# Tuning an antibody Fv against a Pseudomonas helicase

The target is a helicase from Pseudomonas, possibly a single domain of it: MAEGRARCRTALGARDGIAAKNLLGAILNEGGLAREAIGRIQVRDSFSLVELPEDGLERLLTKLKDTRVAGKQLKLRRYRED

The starting Fv, numbered sequentially along each chain (H: heavy, L: light, target residues unprefixed): VH: QVQLKESGPGLVAPSQSLSITCTVSGFSLTSDSVNWVRQPPGKGLEWLGMIKSRGTTRYNSALKSRLSISKDNSKSQVFLKMNSLHTDDTARYYCARSLYGAMDYWGQGTTLTVSS VL: DIQMTQSPASLSASVGETVTITCRASGNIDSFLAWYQQKQGKSPQLLVYYAKYLADGVPSRFSGSGSGTQYSLKINSLQPEDFGSYYCQHFRYYPETFGGGTKLEIK

Every structure and effect below comes from comparing computational predictions, and none was measured.

## Variant 1

Substituting R to D at position H:97 sent computed binding far below that of the starting design, the first reference. H:R97, in CDR-H3, sat near the like-charged R59, so an acid might have seemed a better partner. Yet no reliable pose emerged, and the contacts did not explain the loss.

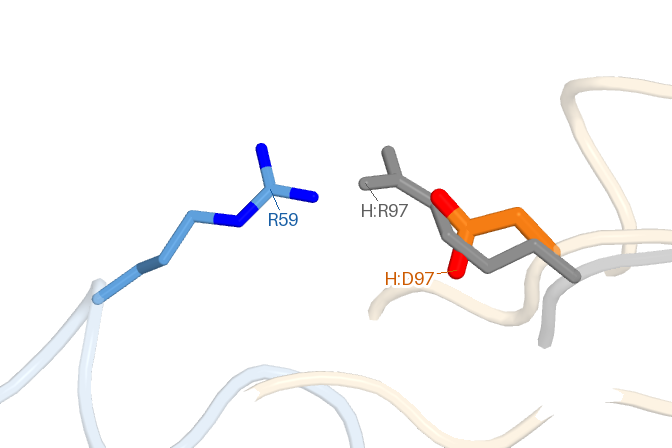
R to D at position H:97 with R59; close-ups show old side chains in gray, new ones in orange and target residues in blue. Dashes in these pictures mark polar contacts in a single prediction; a bond that most other predictions lack is treated as absent in the text.

## Variant 2

Together, R to H at position H:58, Y to K at L:53 and P to T at L:95 scored far below the reference. H:R58 had grazed E3 and L:P95 had no stable contact, while L:Y53, in CDR-L2, lay against A34 and E36 and hydrogen-bonded to E36. Losing that ring is a plausible cause, though the new complex was too uncertain to tell.

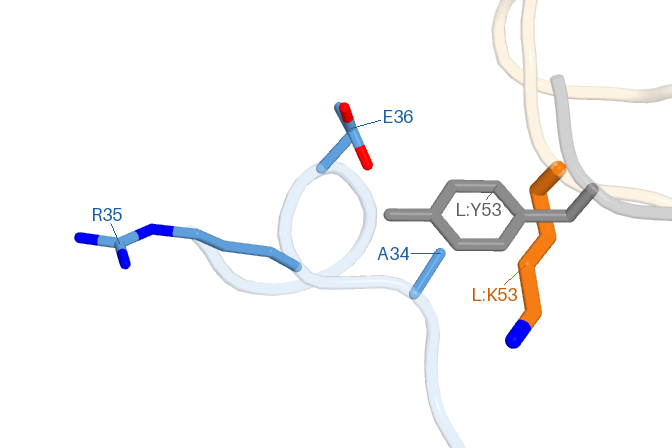
Y to K at position L:53, with A34, R35 and E36.

## Variant 3

Pairing K to Y at position H:52 with R to F at L:92 was predicted to impair binding severely. Neither original residue, in CDR-H2 and CDR-L3 respectively, touched the target consistently. The variant could not be placed with confidence, leaving the cause open.

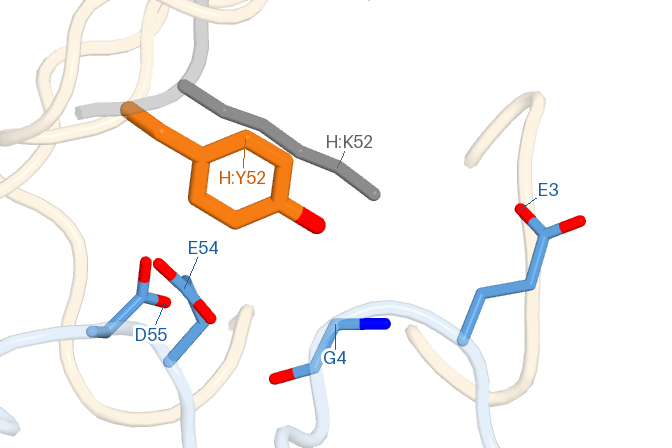
K to Y at position H:52, with E3, G4, E54 and D55.

## Variant 4

With R to E at position H:97, computed binding went down sharply. The longer acid fared like aspartate, yielding no dependable pose. The arginine may matter for something that outweighs repulsion from R59, such as loop shape.

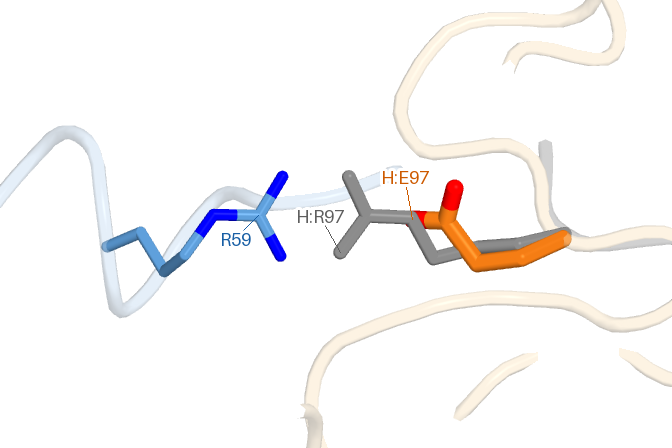
R to E at position H:97, overlaid on the reference pose, with R59.

## Variant 5

The combination of D to Q at position H:32, R to M at H:54 and Y to R at L:94 scored about level with the reference and was not kept. In CDR-H1, H:32 traded a salt bridge with R59 for a hydrogen bond to the G56 backbone. In CDR-H2, H:54 left the like-charged R78 and only brushed E54, while L:94 still rested on E3.

Elsewhere, H:K52 gained a salt bridge with E3, H:S33 a backbone hydrogen bond to D55, and L:F32 contact with A2. H:R97 lost its proximity to R59, and H:S98 its packing on D55. Gains and losses may have cancelled.

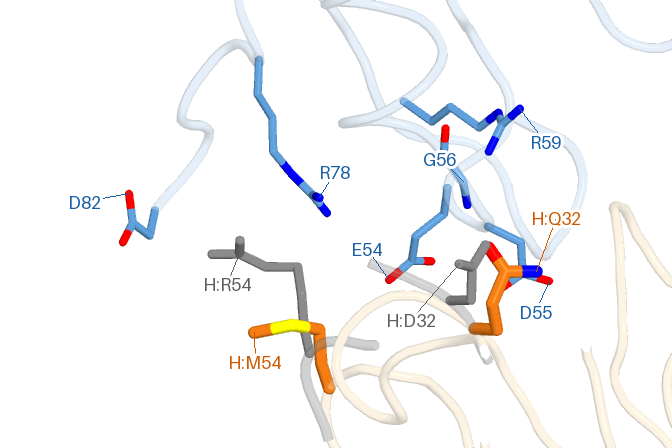
D to Q at position H:32 and R to M at H:54, with E54, D55, G56, R59 and R78.

## Variant 6

The predicted effect of S to N at position H:31, K to T at H:52 and G to A at H:101 was strongly negative. H:S31 and H:G101 had hydrogen-bonded through their backbones to G56 and D55, respectively. Larger side chains might have disturbed that geometry, but without a trustworthy pose no single substitution could be blamed.

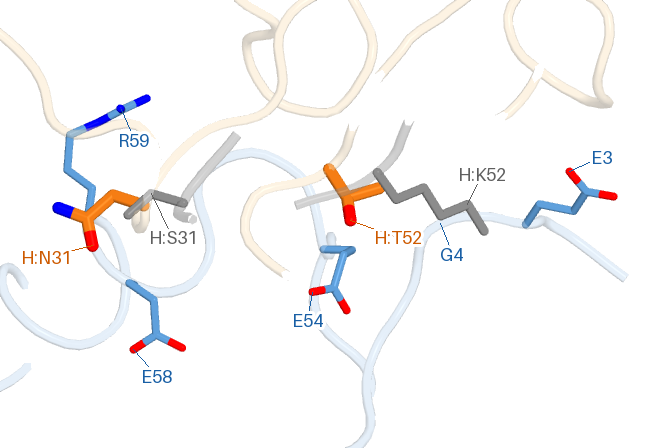
S to N at position H:31 and K to T at H:52, with E3, G4, E54, E58 and R59.

## Variant 7

After R to D at position H:58, the Fv was predicted to bind much more weakly. This CDR-H2 arginine had only skimmed E3, and the variant found no convincing placement. Charges act at a distance, so an acid near E3 may have been repelled.

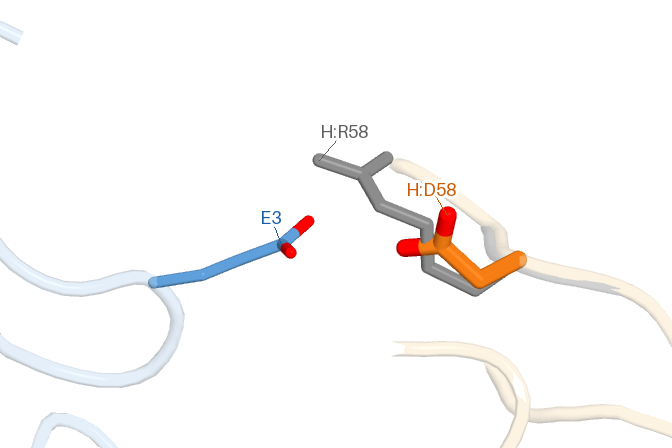
R to D at position H:58, overlaid on the reference pose, with E3.

## Variant 8

Combining R to Y at position H:97 with Y to W at L:49 drove computed binding far down. The framework residue L:Y49 had made only glancing contact with A34. With the new pose uncertain, either tryptophan's bulk or the loss of H:R97 could have been responsible.

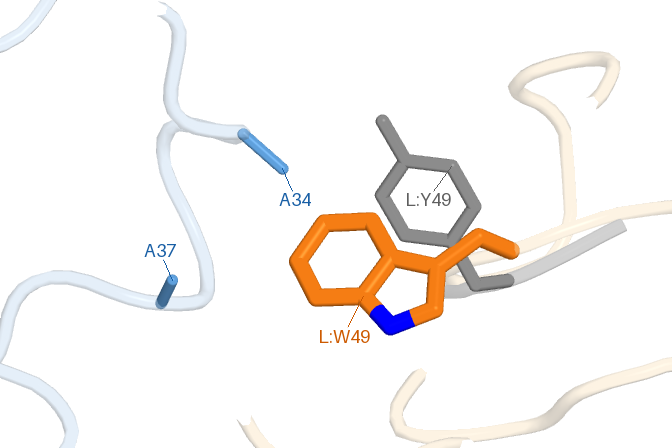
Y to W at position L:49, overlaid on the reference pose, with A34 and A37.

## Variant 9

S to R at position H:31 plus S to H at H:98 left computed binding essentially unchanged, and the reference stayed. H:R31 kept the backbone bond to G56 and reached E58. H:H98 added a hydrogen bond to its packing against D55, and H:K52 formed a salt bridge with E54. The cost of stripping water from these polar groups may have offset the new contacts.

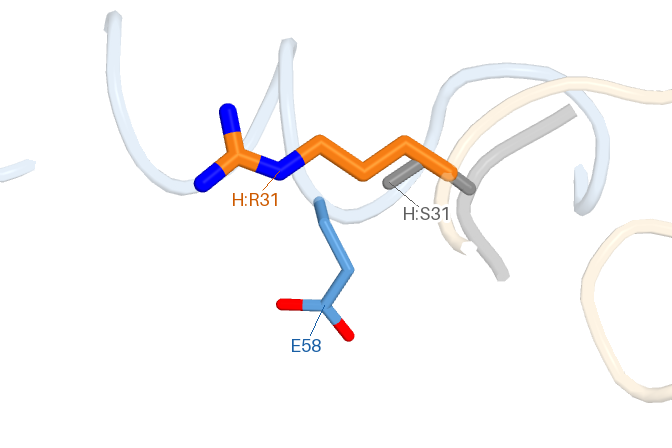
S to R at position H:31, with E58.

## Variant 10

The predicted effect of G to N at position H:101 was neutral, and it was not carried forward. The glycine's backbone hydrogen bond to D55 gave way to a faint contact, suggesting that this CDR-H3 bond was dispensable.

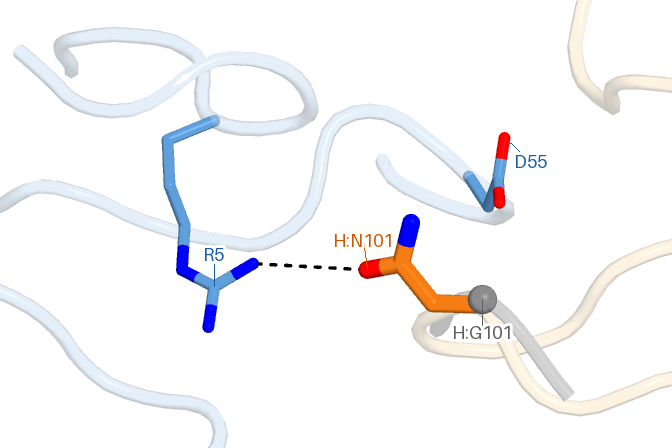
G to N at position H:101, with R5 and D55.

## Variant 11

Y to R at position L:50 scored far below the reference. The CDR-L2 tyrosine had covered A34, E36 and A37, at the start of a helix. Arginine could in principle pair with E36, but no credible pose resulted. The small, nonpolar alanines probably suit a flat ring better than a flexible, charged chain.

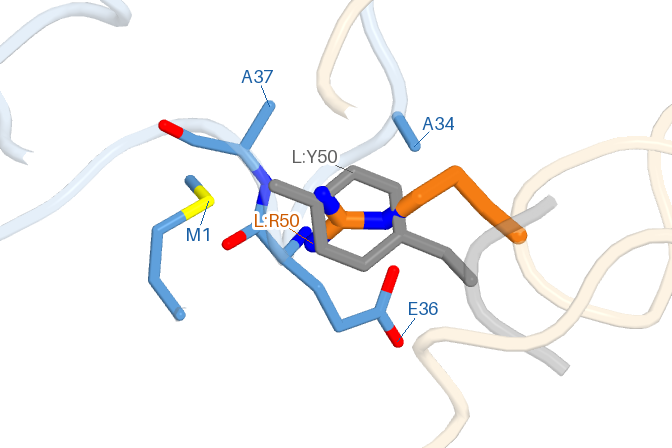
Y to R at position L:50, with M1, A34, E36 and A37.

## Variant 12

S to V at position H:98 with Y to F at L:94 was predicted to improve binding, and this became the reference. H:V98 touched D55 more lightly than serine had, while L:F94 stayed against E3 without its hydroxyl. H:S33 gained a backbone hydrogen bond to D55 and H:K52 settled against E3, although H:D32 came near the like-charged D55. The less polar pair may have helped neighbouring loops seat, but their effects could not be separated.

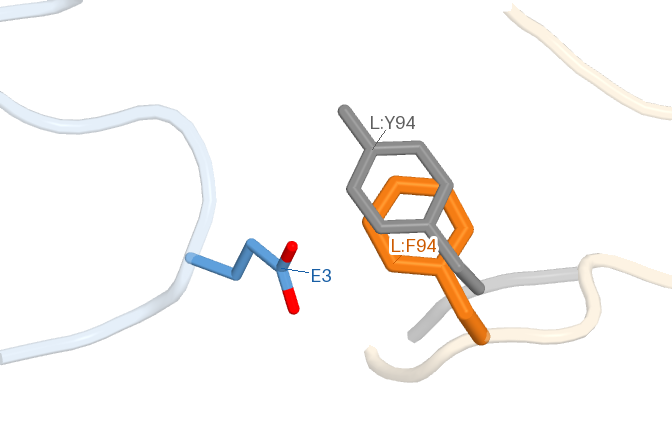
Y to F at position L:94, with E3.

## Variant 13

With K to Y at position H:52 and M to L at H:103, computed binding went down steeply. In the new reference H:K52 both lay against E3 and formed a salt bridge with it, which tyrosine cannot do. H:M103 had no lasting target contact but may have supported CDR-H3. No reliable pose distinguished these explanations.

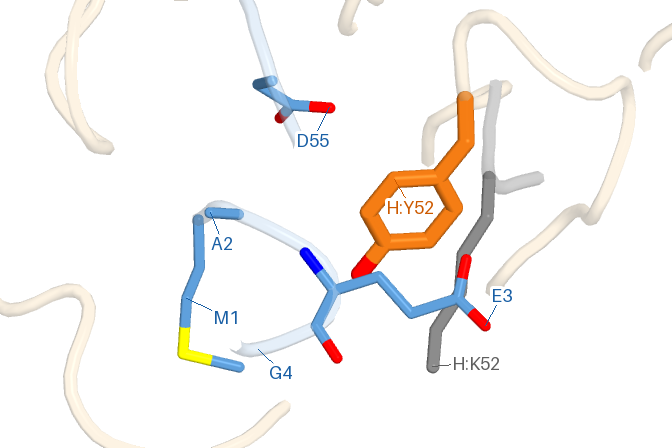
K to Y at position H:52, with M1, A2, E3, G4 and D55.

## Variant 14

The variant carrying K to Y at position H:52, R to F at L:92 and E to R at L:96 was predicted to bind more tightly and became the reference. H:52 gave up E3 to lie against E54, while CDR-L3 engaged the target's N-terminal loop. Where L:R92 had merely brushed A2, L:F92 covered M1 and A2 and made a backbone-to-backbone hydrogen bond with E3. L:96, previously without a steady contact, also bonded to the E3 backbone.

H:S53 gained a hydrogen bond to E58, H:V98 packed against D55, and H:D32 left D55 to pack against R59. Both H:S31 and H:D32 lost their bonds to G56.

The same two aromatic substitutions had scored far below the reference in variant 3. L:R96 may have made the difference by replacing an acid near E3, but the substitutions inherited from variant 12 could also have mattered.

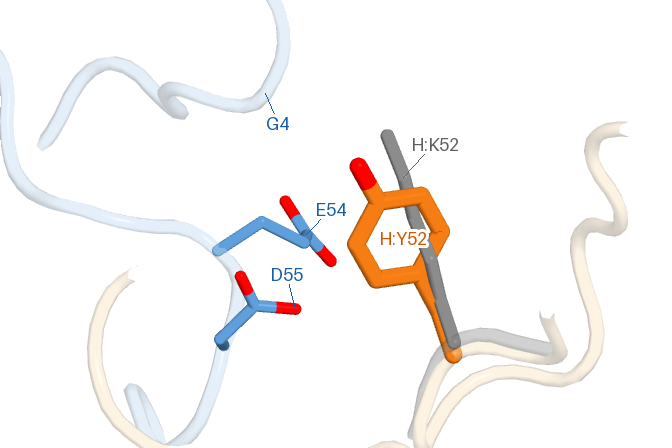
K to Y at position H:52, the earlier binder overlaid on the new pose, with G4, E54 and D55.

## Variant 15

R to N at position H:97, F to L at L:32 and Y to H at L:50 were together predicted to impair binding greatly. They removed the arginine near R59, the CDR-L1 ring against A2 and R5, and the tyrosine over A34, E36 and A37. The pose was uncertain, but the loss echoed earlier substitutions at H:97 and L:50.

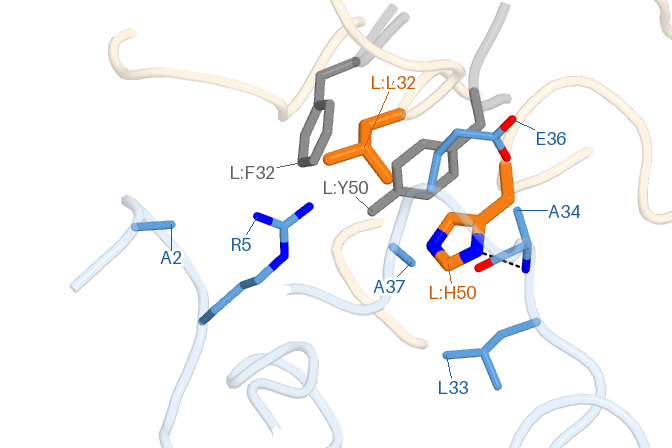
Y to H at position L:50 and F to L at L:32, with A2, R5, L33, A34, E36 and A37.

## Variant 16

With F to H at position L:32, computed binding went up, and the substitution was kept. Histidine still rested on A2 and now hydrogen-bonded to R5, where phenylalanine had only packed. H:D32 lost its packing against R59. A ring able to accept a hydrogen bond seems well matched to this mixed nonpolar and charged patch.

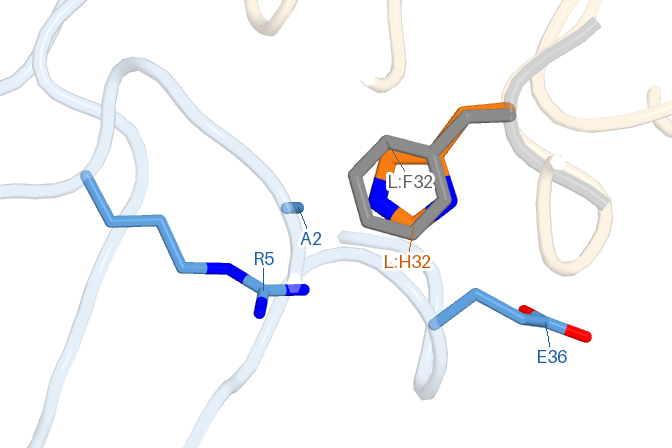
F to H at position L:32, with A2, R5 and E36.

## What this target wants

The best design was variant 16, which also carried the substitutions of variants 12 and 14: VH: QVQLKESGPGLVAPSQSLSITCTVSGFSLTSDSVNWVRQPPGKGLEWLGMIYSRGTTRYNSALKSRLSISKDNSKSQVFLKMNSLHTDDTARYYCARVLYGAMDYWGQGTTLTVSS VL: DIQMTQSPASLSASVGETVTITCRASGNIDSHLAWYQQKQGKSPQLLVYYAKYLADGVPSRFSGSGSGTQYSLKINSLQPEDFGSYYCQHFFYFPRTFGGGTKLEIK

It scored far above the starting design, with moderate confidence in its predicted interface.

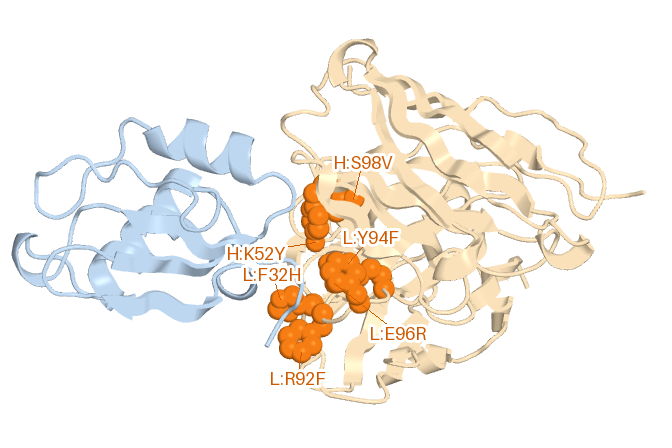
The final complex, with the target in pale blue, the binder in pale orange and side chains that differ from the start as orange spheres.

Along the N-terminal stretch from M1 to R5, the predictions favor aromatic rings at L:92, L:93 and L:94, arginine at L:96 bonding to the E3 backbone, and histidine at L:32 facing R5. Around A34 to A37, they favor keeping the tyrosines at L:50 and L:53.

From P53 to R59, they favor packing by H:Y52, H:V98 and H:Y100, hydrogen bonds from the small H:S33 and H:S53, and an acid at H:32 paired with R59. Of the retained substitutions, only L:H32 was tested alone, and H:Y52 was favored only alongside the reworked CDR-L3.

The predictions argue against arginine at L:50, aspartate at H:58 and replacing H:R97. Despite its apparent charge conflict with R59, every variant lacking that arginine scored far below its reference.